Designing a nanobody for the helical face of an ATP-cone protein

The surface this nanobody covers is a stretch of helices where hydrophobic side chains mingle with charged and polar ones. It belongs to an ATP-cone domain-containing protein from Candidatus Woesebacteria.

The target sequence: MKVKKRDESFEEWSFDKLIVSISKSGVPIEDAQKIAENIESWVLAKDSKFITSVEIRDKVIEALSKSFPSEASCYSFYKKG

The starting nanobody: QVQLVESGGGLVQAGGSLRLSCAASRRGVTIISMAWFRQAPGKEREFVAKIRWVSGRATYGDSVKGRFTISRDNAEYLVYLQMDSLKPEDTAVYYCAARVISISGGTFTFGFYWGQGTQVTVSS

Numbering runs sequentially along each chain, without an antibody scheme. All structures and outcomes here come from computation, and none is measured in an experiment. Each variant is built on and compared with the template, the best design so far. Substitutions are always in the nanobody.

Is I31V+R99K+F108R predicted to outperform the template? No, it falls far short, and no reliable binding pose emerges. In the template's CDR3, R99 forms a salt bridge with target D16 and F108 rests on target V20, S23 and K24, while I31 in CDR1 only grazes target Q33. Replacing the ring with a positive charge beside a target lysine may be costly, but the three changes can't be separated.

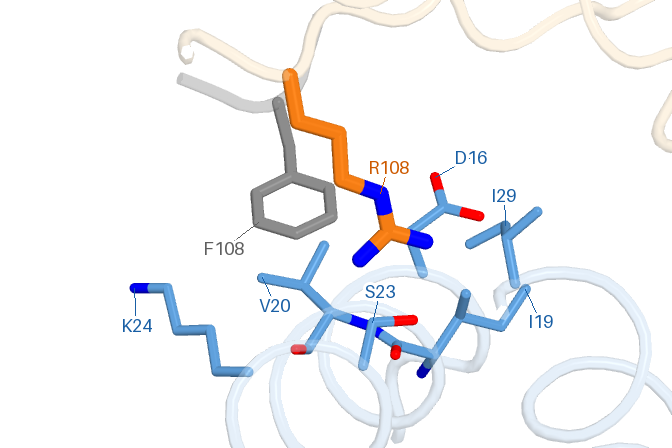
F108R is overlaid on the template's pose near target V20, S23 and K24, with the old side chain gray, the new one orange and target residues blue. These views use one predicted model apiece and draw its polar contacts as dashes; only those that persist from model to model count as bonds in the text.

Does T30L+S55I+F110W leave predicted binding unchanged? No, it drops sharply, and the model can't place the nanobody with confidence. Isoleucine lacks the hydroxyl of S55, a hydrogen-bond partner of target E37. The other two substitutions add bulk where T30 meets target I29 and F110 meets target D16 and V20, so crowding is also possible.

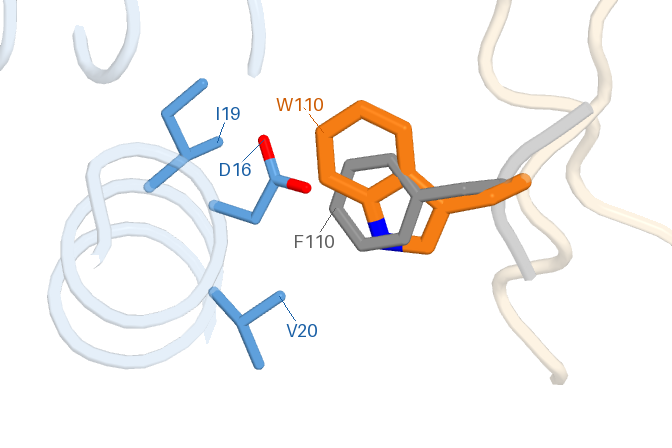
F110W is overlaid on the template's pose beside target D16, I19 and V20.

Does predicted binding rise after R52I? No, it falls steeply, leaving no dependable pose. R52 in CDR2 lies against target F15 and E37 and forms salt bridges with target E37 and E40. Isoleucine has neither the reach nor the charge for that job, which probably explains why this single substitution does so much harm.

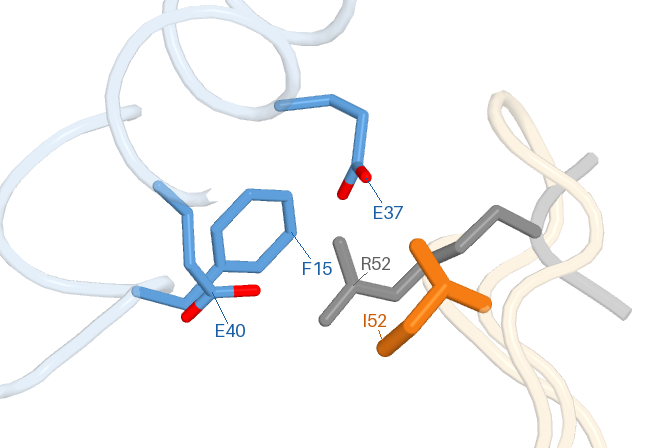
R52I is shown with target F15, E37 and E40.

Does V54S+R57K+F108Y bring stronger binding in the model? No, binding weakens and the pose becomes uncertain. Serine offers less surface than V54 for packing against target Q33 and K34. Lysine keeps the charge of R57 but may not reproduce its hydrogen bonds to target S41 and the E37 backbone. What the hydroxyl added at 108 does is hidden among these changes.

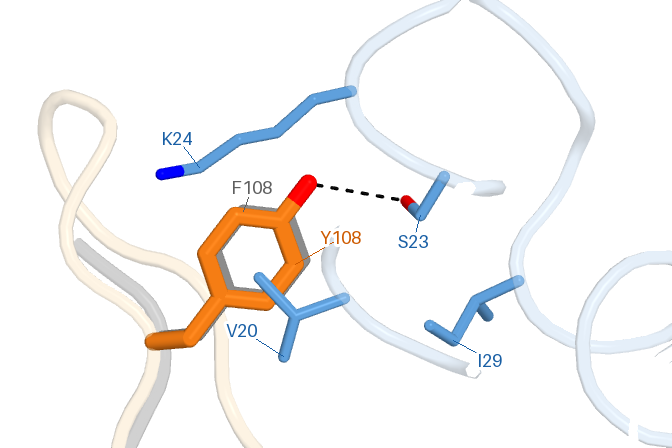
F108Y is shown with target V20, S23, K24 and I29.

Is I31Q bad news for predicted binding? No, it's about neutral. Where isoleucine only brushes target Q33, glutamine makes a backbone hydrogen bond to it. That bond needs no particular side chain and brings no clear gain, so the template stays.

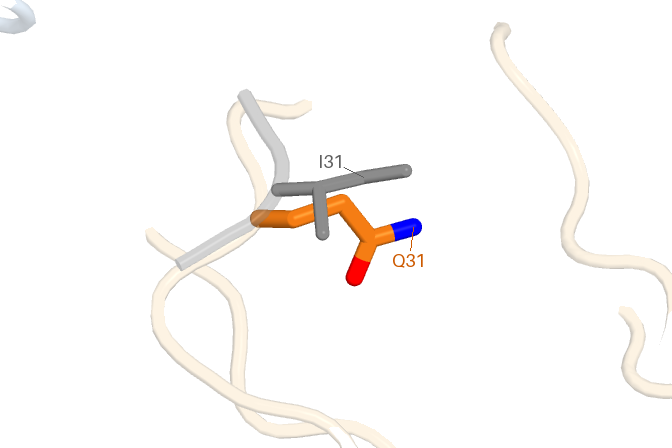
I31Q is shown with no target residue close enough to draw.

Is R52P+R57Y+I101T expected to beat the template? No, it does far worse and has no trustworthy pose. Both CDR2 arginines that pair with target E37 are gone, and a smaller, more polar residue replaces I101 against target I29. Losing R52 could be enough, given the R52I result.

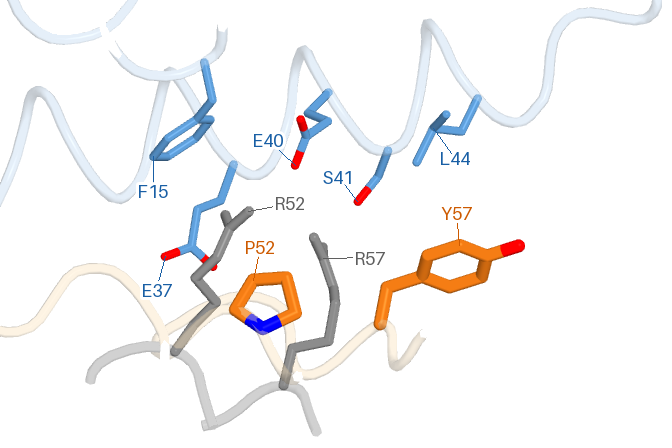
R52P+R57Y is shown with target F15, E37, E40, S41 and L44.

Does computed binding hold steady with T30V? Yes, it is essentially unchanged. Valine has nearly the shape of threonine and leans on target I29 in the same way, suggesting the hydroxyl is dispensable. Nanobody I32 gains contact with target F15 while nanobody I101 loses target I29, and the substitution isn't kept.

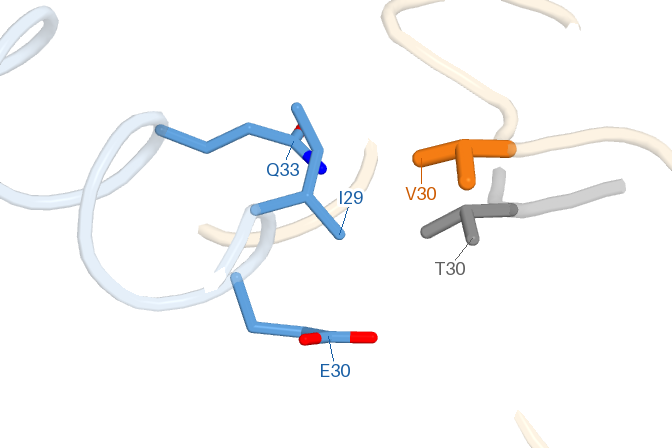
T30V is shown with target I29, E30 and Q33.

Does I31N+S55F+F110H raise predicted binding? No, it lowers it greatly, and no convincing pose is found. A large ring replaces the small serine at target E37, and a more polar ring replaces F110 over target D16 and V20. Either could spoil the fit, and the change at 31 may contribute too.

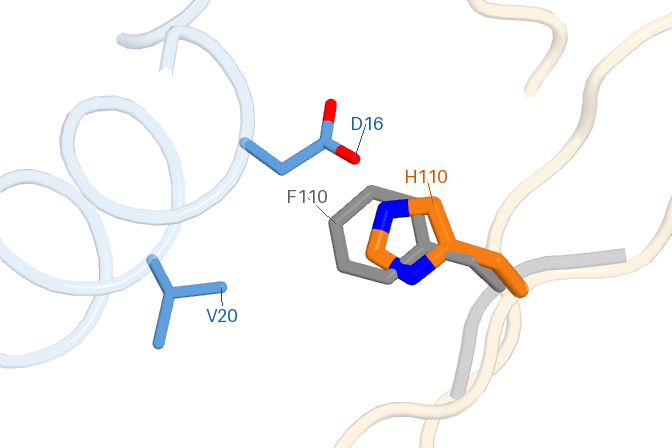
F110H is overlaid on the template's pose beside target D16 and V20.

Does A58T+I103Y+F108Y make for stronger predicted binding? Yes, it does, and this variant becomes the template. Y108 keeps the ring's contacts with target V20, S23 and K24, reaches target I29 and hydrogen-bonds to target S23. Y103 newly skims target I29, while position 58 still has no lasting contact.

Elsewhere, nanobody I31 gains a backbone hydrogen bond to target Q33, I32 meets target F15 and V54 meets target E37, although R57 loses its salt bridge to that glutamate. Y108 is the most visible candidate for the gain, but it isn't tested alone, and it also appears in the weaker V54S+R57K+F108Y.

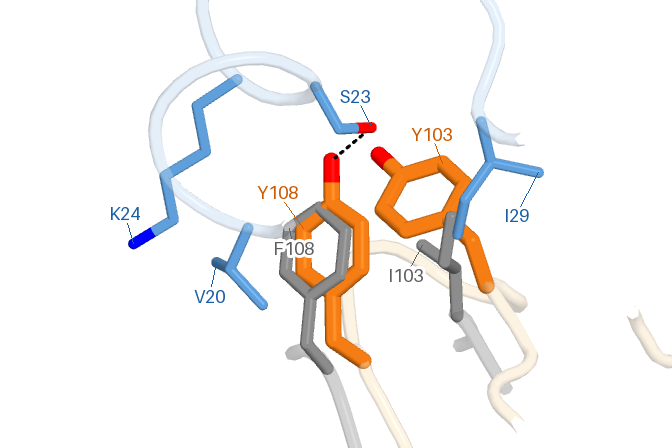
F108Y+I103Y is shown with target V20, S23, K24 and I29.

Does I32P+R52Y+R99T spell trouble in the prediction? Yes, binding suffers badly and the pose is unresolved. The variant gives up the salt bridges from R52 to target E40 and from R99 to target D16. Proline also replaces I32 against target F15 and may distort CDR1.

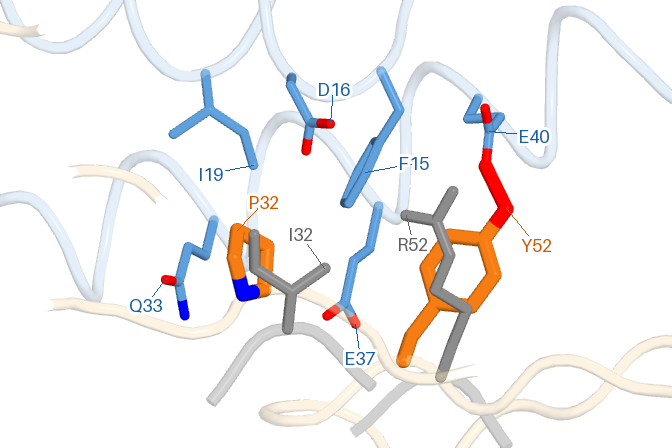
R52Y+I32P is shown with target F15, D16, I19, Q33, E37 and E40.

Does T30I+I31Y+S55K outdo the template in modelled binding? No, it trails far behind, without a reliable pose. Lysine might seem a good partner for target E37, but it is much longer than the serine that hydrogen-bonds there, and target K34 is nearby. The larger CDR1 residues near target Q33 may also be responsible.

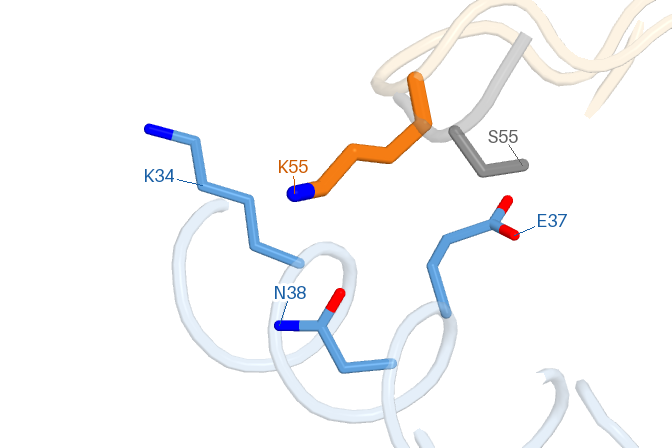
S55K is shown with target K34, E37 and N38.

Does V100T+S104T+F112M leave predicted binding where it is? No, binding goes up, and all three substitutions are carried forward. None of these CDR3 positions holds a steady contact with the target before or after. Nanobody R57 gains packing against target S41, but that hardly explains the result. An indirect effect on loop shape is possible.

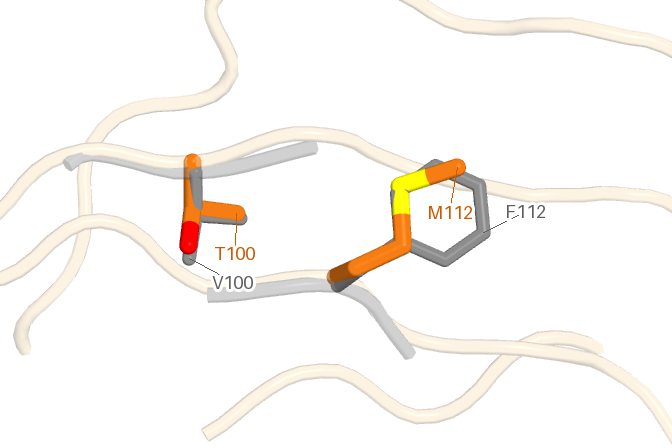
V100T+F112M is shown with no target residue close enough to draw.

Is binding expected to rise with I32V+R52Y+Y108R? No, it plunges, and the nanobody has no convincing placement. Valine shortens the side chain on target F15, and tyrosine at 52 can't form the salt bridge with target E40. Arginine at 108 removes the ring that covers the patch around target V20 and hydrogen-bonds to target S23 and the K24 backbone.

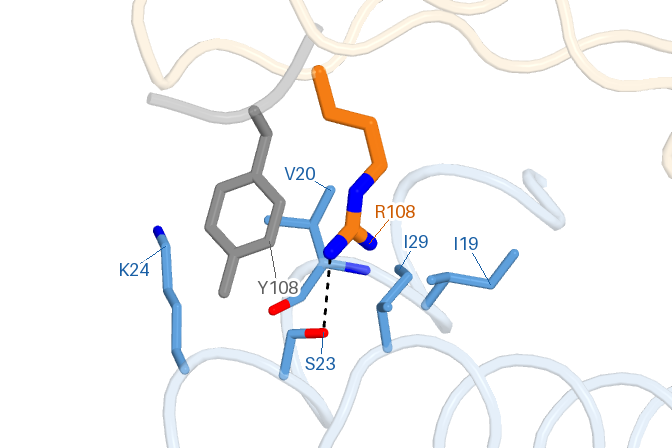
Y108R is shown with target I19, V20, S23, K24 and I29.

Does V54T+G106L+Y108F strengthen predicted binding? No, it weakens it greatly, though the pose survives. F108 covers the same target residues as tyrosine but loses the hydrogen bonds to S23 and the K24 backbone. T54 gains a hydrogen bond to target Q33 at the expense of packing on Q33 and E37. L106 makes no steady contact, yet replacing a flexible glycine could strain CDR3, so the missing hydroxyl can't take all the blame.

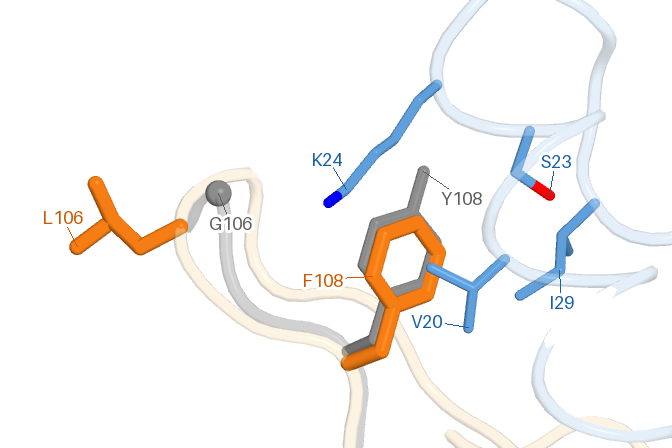
Y108F+G106L is shown with target V20, S23, K24 and I29.

Is R57G+I101V+Y108N a setback for computed binding? Yes, binding declines. Glycine gives up the contacts of R57 with target S41 and L44, V101 keeps target I29 but loses I19, and N108 retains only target V20. Nanobody S55 also loses a hydrogen bond to target E37. Y103 settles onto target S23 and I29, apparently too little to make up for three smaller side chains.

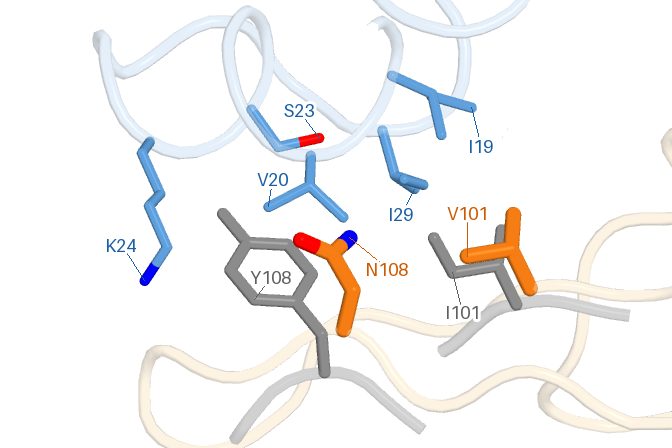
Y108N+I101V is shown with target I19, V20, S23, K24 and I29.

Is I31H predicted to outperform the template? No, it underperforms by a wide margin. The backbone hydrogen bond to target Q33 remains, and the only contact lost is between nanobody I101 and target I19. The contacts don't explain so large a fall, especially as glutamine is tolerated here on the starting design.

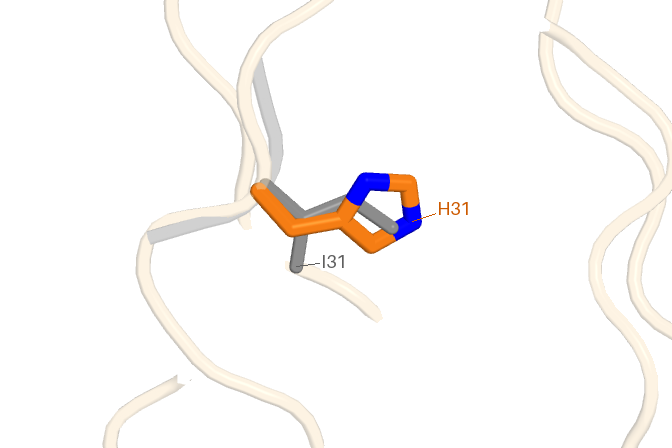
I31H is shown with no target residue close enough to draw.

Does T30P leave modelled binding unchanged? No, binding goes down. Proline presses on target E30, where threonine lightly touches target I29, E30 and Q33. In CDR2, R52 regains its salt bridge with target E37, but V54 and S55 lose backbone hydrogen bonds to that residue, and R57 stops packing against target S41. The rigid proline may shift how the nanobody sits.

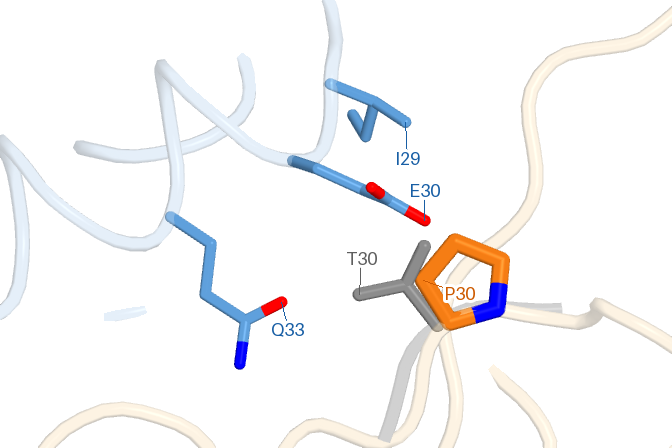
T30P is shown with target I29, E30 and Q33.

Does predicted binding rise after G111K? Yes, it rises, and the substitution is kept. Neither residue at this CDR3 position touches the target steadily. Nanobody R57 even loses its packing on target S41, and Y108 its hydrogen bond to the target K24 backbone. The contacts leave the gain unexplained, though a stiffer loop or the added positive charge might help.

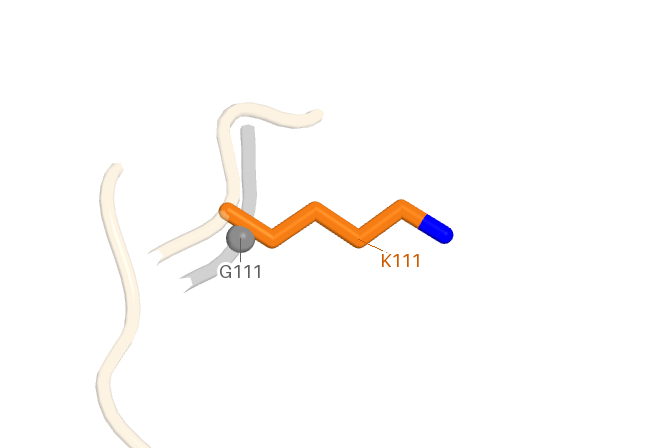
G111K is shown with no target residue close enough to draw.

That variant is the best overall. It carries A58T+V100T+I103Y+S104T+F108Y+G111K+F112M, has a confidently modelled interface and is predicted to bind far better than the starting nanobody.

The final sequence: QVQLVESGGGLVQAGGSLRLSCAASRRGVTIISMAWFRQAPGKEREFVAKIRWVSGRTTYGDSVKGRFTISRDNAEYLVYLQMDSLKPEDTAVYYCAARTISYTGGTYTFKMYWGQGTQVTVSS

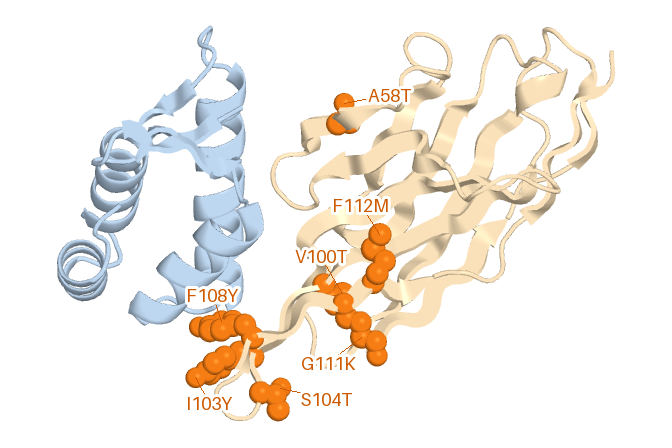
The final complex has the target in pale blue, the nanobody in pale orange and the side chains that differ from the start as orange spheres.

For this target, the predictions favor arginines facing the acidic residues. The clearest case is nanobody R52, which lies against target F15 and pairs with E40, and every variant replacing it does far worse. Nanobody R99 pairs with target D16 and R26 with target E30, though neither is tested alone. Around target E37, the favored arrangement is a compact V54 and S55 with their backbone hydrogen bonds, and R57 reaching to target L44.

The hydrophobic patch of target I19, V20 and I29 appears to suit nanobody I101, F110 and a ring at 108, preferably a tyrosine that can hydrogen-bond to target S23. Nanobody I32 adds cover on target F15. Changes at CDR3 positions with no steady contact can also help, as G111K shows.

The predictions argue against isoleucine at 52, proline at 30 and histidine at 31. With less certainty, because they come in combinations, they also disfavor large residues at 55 and non-aromatic ones at 108.